A study guide to a minibinder against a DUF1963 domain-containing protein

The target is a DUF1963 domain-containing protein from Pseudomonadota.

Target sequence: MHAYDIELLKYSTPAAGEALQGWCFGLPPGITPEQWPLDPDTGYPLMHGFTLRLPEDYRVHGPEIVALSFFSLSPDQNDGGPNSVDGIAEQVVSPGEQPPADPNLLPFWQAGRSSHPRLHRMEDILGGAYAVILLTEAEFNGAACQPPQLPTGNPLLAQTAPPQWLASGSASTFDTTLKEGDYLFGLFGGIPQPGLQTRYLLRWTPRASDPNAGVQPDEYGGTEYQSFYYWENDDIHRDNYREHAWSQGHQPNHIGGTMRPVQGMPDVSAYYIGFEEYLGGYNFGSGNAQLDFRDMKIDWAC

Starting minibinder sequence: MSDPPLGHMLDRIFEKAKEEGGVLSEEQVQEVVDNILEYEEDNDYRMTDSSDRLRFKSLIKQHGVEPSNLDRLMDRMRENR

Backbone model:
Amino acid sequence: MHAYDIELLKYSTPAAGEALQGWCFGLPPGITPEQWPLDPDTGYPLMHGFTLRLPEDYRVHGPEIVALSFFSLSPDQNDGGPNSVDGIAEQVVSPGEQPPADPNLLPFWQAGRSSHPRLHRMEDILGGAYAVILLTEAEFNGAACQPPQLPTGNPLLAQTAPPQWLASGSASTFDTTLKEGDYLFGLFGGIPQPGLQTRYLLRWTPRASDPNAGVQPDEYGGTEYQSFYYWENDDIHRDNYREHAWSQGHQPNHIGGTMRPVQGMPDVSAYYIGFEEYLGGYNFGSGNAQLDFRDMKIDWAC
Amino acid sequence: MSDPPLGHMLDRIFEKAKEEGGVLSEEQVQEVVDNILEYEEDNDYRMTDSSDRLRFKSLIKQHGVEPSNLDRLMDRMRENR
């Protein structure tokens, strides 16, 4: 197995002869609007963050599952605490066979009943909602999916302001609060938001050297996992922090191998994607995240 | 790459505050803010109020310290920027 570096490309369409390996922002491929996962707290669609083709050595769900789409709660909705609207989560996550008695819950029940067969939901430490849809080759090469129509005049949706990405597209993480000096603004050069269809391609390449390729991350031993850093003389002090030479040049966005967590190492399998906020416009408190796509866990820290 | 991640630095402060009853002292609040501002300077960028708020909510939940620390930390960040 390899570890892979993920490069963010500042264009939306593969060049002639370039393989499509994924994209961040934009729209998920190959699903229907009814299959687009809703946020169980608010009832709005989750923001599409990225779609990524998996390297062959990471196809842990079988050869027919070649990619995934990752969805997140909107970054404008997780910094003041989640507003949970009573009744929505039950319908979206665990819909019964019978429609709910309350007609205002019916659209959410219908969405839960229409869930994609390979939808996996997960939550962060604050209860923020995320999802993965595992994709076949046909789905990955399928048409871009538009977000589902919102139920007009629904009083349950009205309890929460619509997430900004619905108006500005997946690149709405360039929301109107971004300004000169902000990391994402500098990265994209203040590029205007043309709507839901704006995406940036991803390219992954095998890491030339990673002693942790195919090894489960383990901060405290019991595996073959090697820490990328150490404290000079085992003296935990800022001035004694060192990083091993073999870890230099690893990209911050990556598939498997050496993890660069911003706090303690999360408990994930070797089948994970480590990524920064700008790989789809998330709010991780200026930290980073690890998505375990074998065991379906998301962890972020700051 | 000579500095440890910011989160490791903040974890130590919050762990001690939990041992002391779960309310950060004024010195601990200032130490948290100082670490964040030093990190911003060392990395030549500015964090947003949204990022700070989410960071502090996460640390408060992780370490089981008092929720009242959130507004104190946010107010001190704004005063020092």

The structures are modelled, and whether each substitution strengthens, weakens or leaves binding unchanged was judged by computation, not by measurement.

Q: The starting design is the current lead. The first mutant changes Gly7 to Asn, in the binder's helix 1. How does it compare?

A: It is predicted to bind worse, so the starting design stays the lead. Gly7 pairs backbone to backbone with the target's Val262. Asn7 reaches the backbone of Val262 with its side chain instead, and touches Val262 and Gln263, but the whole pose shifts. Binder residue Asp11 loses its hydrogen bond to Gln263, and Pro5 its contact with Val262. Probably the added side chain is too bulky for a spot where Gly fits closely.

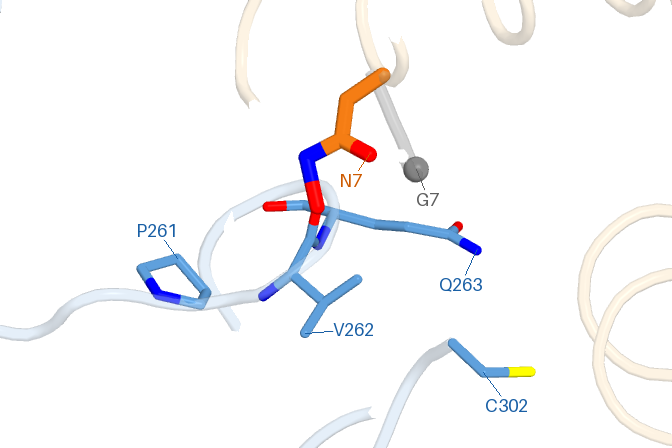
Close-up of Gly7 to Asn, with the old side chain gray, the new one orange and target residues Pro261, Val262, Gln263 and Cys302 blue. Throughout, dashed lines are the polar contacts of just the one model drawn; the text counts only contacts that most of the models share.

Q: The next mutant changes Glu38 to Asp, in helix 2 of the binder. What does the shorter acid do?

A: Predicted affinity rises, and this mutant becomes the current lead. The contacts don't readily explain it: Glu38 forms a salt bridge with the target's Arg238, while Asp38 has no steady contact with the target. Elsewhere, binder residue Ser50 gains a hydrogen bond to the backbone of Asn78, and Lys57 now touches Leu126.

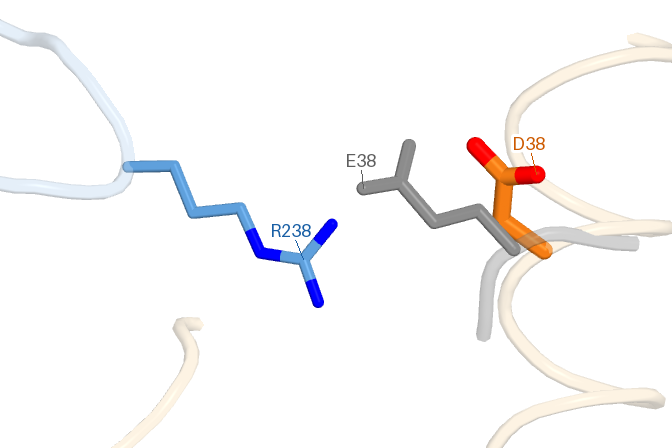
Close-up of Glu38 to Asp, with target residue Arg238.

Q: Three substitutions now come together: Ser2 to Ala in the N-terminal loop, Ser51 to Leu in helix 3 and Glu79 to Ala in helix 4. Where does this mutant land?

A: It scores far below the current lead, which is kept. At the changed positions little differs: residue 2 still touches the target's Tyr241 and Glu243, residue 51 still lies against Gly285, and residue 79 has no steady contact before or after. The losses are elsewhere, in the salt bridge from binder Asp3 to Arg238 and in Ser50's hydrogen bonds to Asn283 and the backbone of Asn78. Which substitution is to blame can't be told.

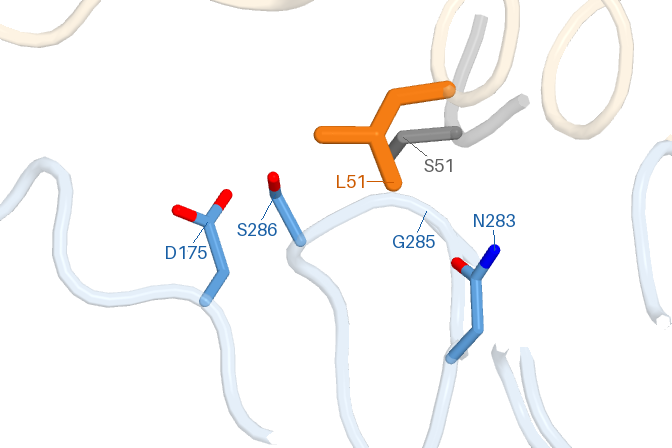
Close-up of Ser51 to Leu, with target residues Asp175, Asn283, Gly285 and Ser286.

Q: Met1, at the very start of the binder, is changed to Ser. Does the chain end matter here?

A: The prediction puts it level with the current lead, which stays. Met1 only grazes the target's Asp239, Tyr241 and Arg242, and Ser1 only grazes Glu243. Binder Lys57 also loses a hydrogen bond to the backbone of Gly80. A residue with so little contact probably has little to lose.

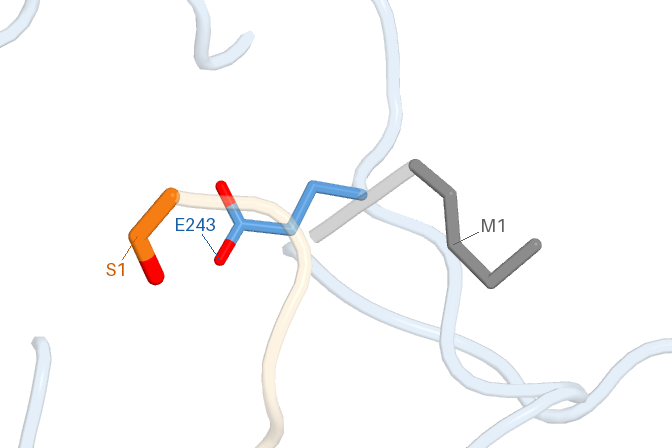
Close-up of Met1 to Ser, with the old binder laid onto the new pose and target residue Glu243 shown.

Q: Pro5, in helix 1, is changed to Ala. What follows from the smaller side chain?

A: This mutant comes out ahead in the prediction and is the new current lead. Pro5 touches the target's Tyr241 and Val262; Ala5 keeps only Tyr241. Gly7's backbone pairing with Val262 and Asp11's hydrogen bond to Gln263 also go. In exchange, binder residue Ser2 makes hydrogen bonds to Glu276, through both backbone and side chain, and rests on Gly287. Perhaps the smaller residue lets the start of the chain settle better.

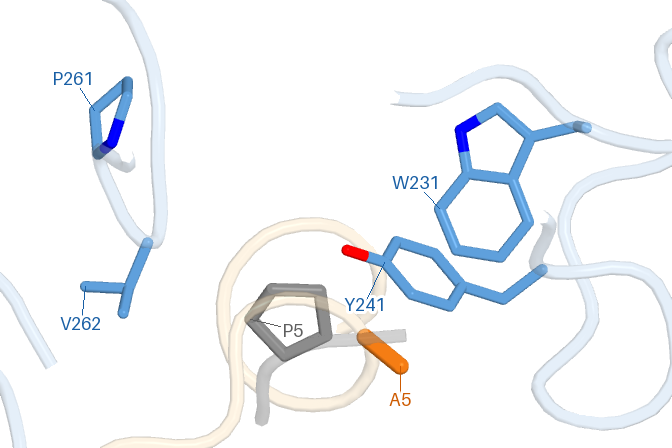
Close-up of Pro5 to Ala, with target residues Trp231, Tyr241, Pro261 and Val262.

Q: Asp3, in the N-terminal loop, is changed to Asn, which is similar in size but uncharged. How much does the charge count?

A: Not measurably in this prediction: the mutant scores about the same, and the current lead remains. Asp3 forms a salt bridge with the target's Arg238, whereas Asn3 merely brushes Val262. Binder residue Asp38 now touches Arg238, which may make up for part of the loss. Tyr45 and Ser50 also gain hydrogen bonds, to Ser286 and Asn283.

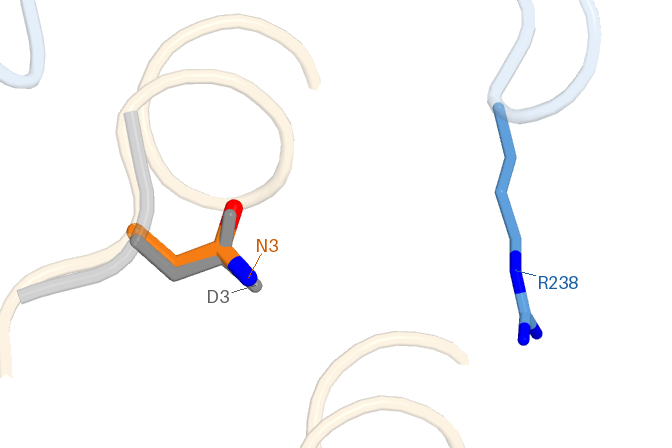
Close-up of Asp3 to Asn, with target residue Arg238.

Q: Another triple mutant changes Tyr45 to Trp, in a loop, along with Leu54 to Tyr and Lys57 to Glu, both in helix 3. What is the result?

A: It is predicted to bind far worse, and the current lead is kept. Residue 45 moves from the target's Tyr183 to Ser286. Leu54 sits among Asn78, Asp79, Asn283, Phe284 and Trp300; Tyr54 holds on to Trp300 but otherwise turns to Ile125 and Leu126. Lys57 lies against Gly80 and Leu126, while Glu57 hardly meets the target. The pose shifts and Ser2 loses its hydrogen bonds to Glu276 and Asn288. The three effects can't be separated.

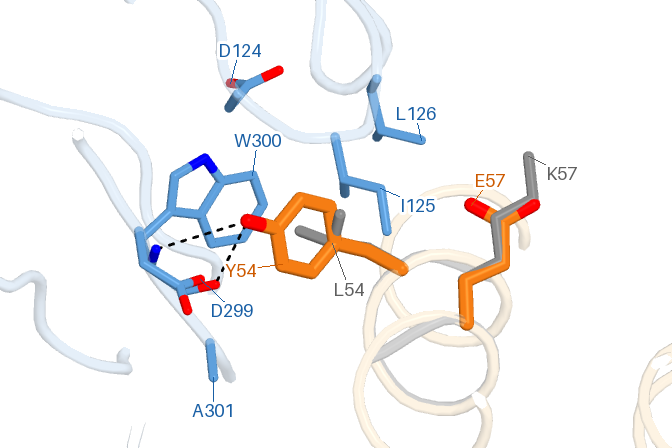
Close-up of Leu54 to Tyr and Lys57 to Glu, with the old binder laid onto the new pose and target residues Asp124, Ile125, Leu126, Asp299, Trp300 and Ala301 shown.

Q: Helix 3 changes again at three places: Leu54 to Asn, Lys57 to Arg and Gln62 to Lys. How does this set fare?

A: It is predicted to improve binding and becomes the current lead. Asn54 still touches the target's Asn78, Asn283 and Trp300, and its side chain adds a hydrogen bond to the backbone of Asn283, something Leu cannot do. Arg57 keeps Lys57's contacts with Gly80 and Leu126. Lys62 gains a hydrogen bond to Gln263, where Gln62 had only slight contact. Nearby, Ser50 now bonds to Asp79. The gain belongs to the set, not to any one member.

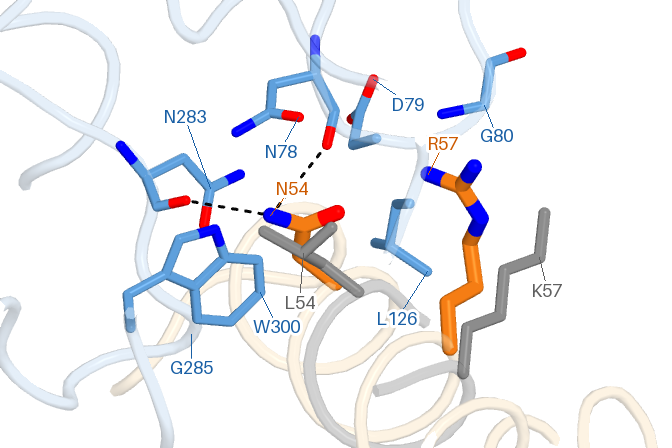
Close-up of Leu54 to Asn and Lys57 to Arg, with target residues Asn78, Asp79, Gly80, Leu126, Asn283, Gly285 and Trp300.

Q: Arg53, also in helix 3, is changed to Lys, so the positive charge stays. Is that enough?

A: Apparently so: predicted affinity hardly moves, and the current lead stays. Arg53 has a salt bridge with the target's Asp79 and a hydrogen bond to its backbone. Lys53 only rests against Asp79, and Ser50 loses its own contacts there. The retained charge may still suit the acidic Asp79.

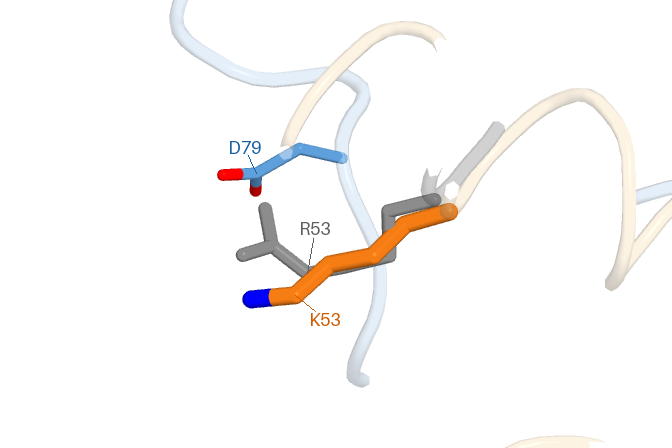
Close-up of Arg53 to Lys, with target residue Asp79.

Q: Arg57 is changed to Phe, replacing a charged side chain with an aromatic one. What happens?

A: The mutant comes out behind in the prediction, so the current lead is kept. Phe57 touches the same target residues as Arg57, Gly80 and Leu126, so contact alone doesn't account for the drop. Asn54 gains a hydrogen bond to Asn78, but Ser50 loses its bond to Asp79. The missing positive charge may be what costs the mutant.

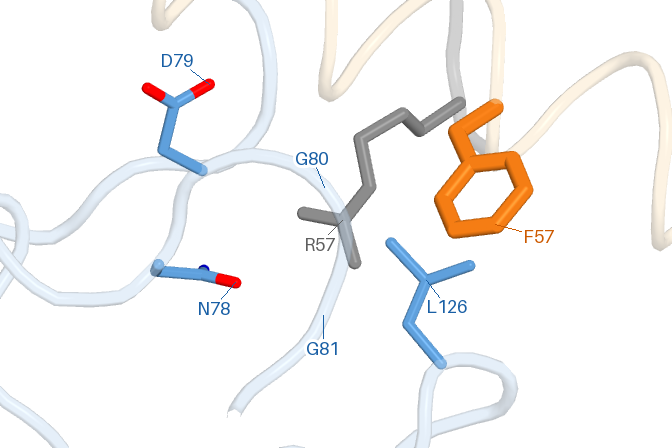
Close-up of Arg57 to Phe, with target residues Asn78, Asp79, Gly80, Gly81 and Leu126.

Q: Three substitutions are combined: Met47 to Ser in a loop, and Asn54 to His and Arg55 to Phe in helix 3. Where does the mutant stand?

A: It scores far below the current lead, which stays. Met47's contact with the target's Ser286 is gone. His54 keeps Asn54's contacts, including the hydrogen bond to the backbone of Asn283, and adds Leu126. Phe55 still touches Gly285 and Cys302, but cannot replace Arg55's side-chain hydrogen bond to the backbone of Gly285. Ser50 also loses its bonds to Asn283. The blame can't be divided among the three.

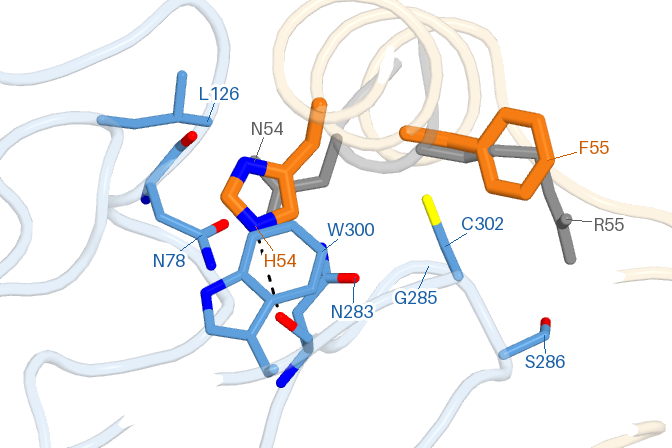
Close-up of Asn54 to His and Arg55 to Phe, with target residues Asn78, Leu126, Asn283, Gly285, Ser286, Trp300 and Cys302.

Q: Met9, in helix 1, is trimmed to Ala. Is the long side chain needed?

A: The prediction shows no real difference, and the current lead remains. Met9 lies on the target's Ile236 and His237, while Ala9 just grazes Arg238. That contact seems to contribute little.

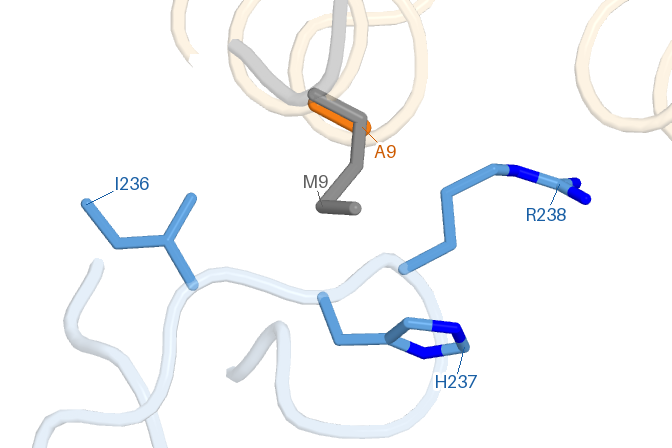
Close-up of Met9 to Ala, with target residues Ile236, His237 and Arg238.

Q: Met1 is changed to Phe, this time a large aromatic residue. Does it find a hold?

A: It scores neither above nor below the current lead to any clear degree, so the lead stays. Met1 now rests on the target's Tyr278; Phe1 touches Glu276, Tyr278 and Ser286 only lightly. Binder residue His8 swaps a hydrogen bond to Tyr229 for one to the backbone of Pro261, and Met9 gains contact with Trp231.

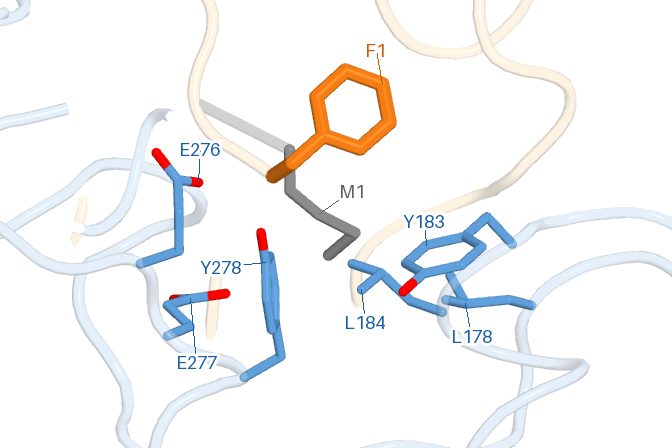
Close-up of Met1 to Phe, with target residues Leu178, Tyr183, Leu184, Glu276, Glu277 and Tyr278.

Q: Met47, in the loop before helix 3, is changed to Phe. What does the aromatic ring add?

A: Nothing the prediction can register: binding is expected to be about the same, and the current lead is kept. Both side chains rest on the target's Ser286, a small polar residue that probably offers a ring little extra to grip.

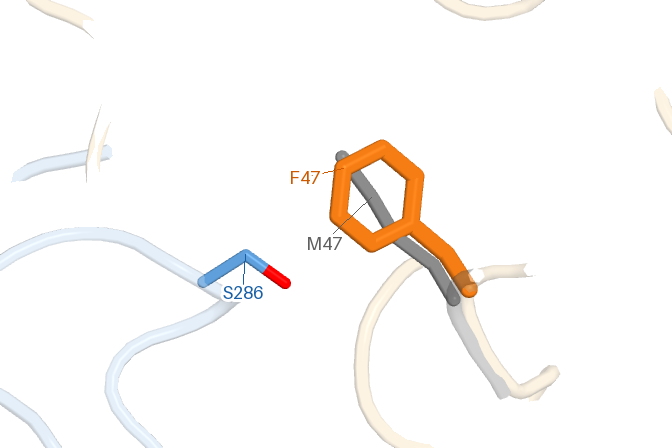
Close-up of Met47 to Phe, with target residue Ser286.

Q: Arg46, in the same loop, is changed to Gln, which removes a positive charge. Does the target notice?

A: Predicted affinity stays about level, and the current lead stands. Neither Arg46 nor Gln46 makes steady contact with the target, which fits the flat result.

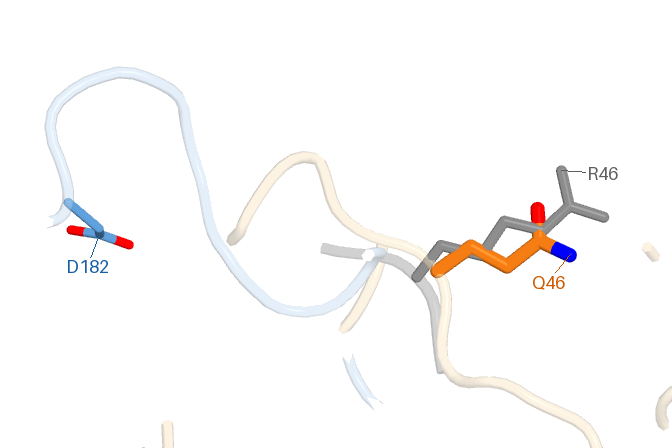
Close-up of Arg46 to Gln, with target residue Asp182.

The best design overall is therefore the one carrying Glu38 to Asp, Pro5 to Ala, Leu54 to Asn, Lys57 to Arg and Gln62 to Lys. It is predicted to bind far better than the starting design.

Final minibinder sequence: MSDPALGHMLDRIFEKAKEEGGVLSEEQVQEVVDNILDYEEDNDYRMTDSSDRNRFRSLIKKHGVEPSNLDRLMDRMRENR

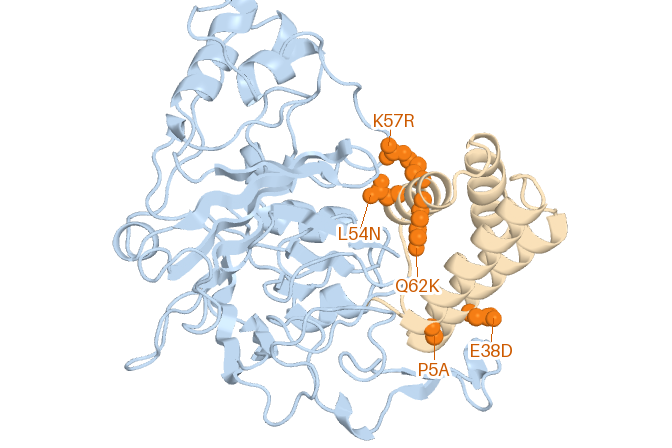
The whole final complex, with the target pale blue, the binder pale orange and the side chains that differ from the start as orange spheres.

What does this target want from a binder? In the final model, the interface rests on the N-terminal loop, helix 1 and helix 3. In helix 1, the predictions favor small residues: Ala over Pro at position 5, and Gly over Asn at position 7. In helix 2, they favor Asp over Glu at 38, for reasons the contacts leave open.

Helix 3 meets a largely polar patch around Asn78, Asp79 and Asn283, beside Leu126 and Trp300. Position 54 seems to want a compact polar side chain: Asn arrived in a set that gained, while Tyr and His each arrived in sets that fell far behind, so the evidence is suggestive only. At 57 a positive charge is favored: Phe alone is worse, and Glu belonged to a failing set. At 53 either Arg or Lys will do beside Asp79. Arg55 is best kept, though its replacement was tested only in company, and Lys62 is a reasonable choice on the same terms.

Other positions are forgiving. Changes at 1, 9 and 46 barely matter, Met47 tolerates Phe, and Asp3 tolerates Asn despite its salt bridge with Arg238. The predictions advise against adding bulk at position 7 and against trading the charge at 57 for an aromatic ring. They also counsel caution with combined changes in helix 3, where two of the three sets tried there since the second lead, and the one before them, need testing one substitution at a time before any single residue is blamed or credited.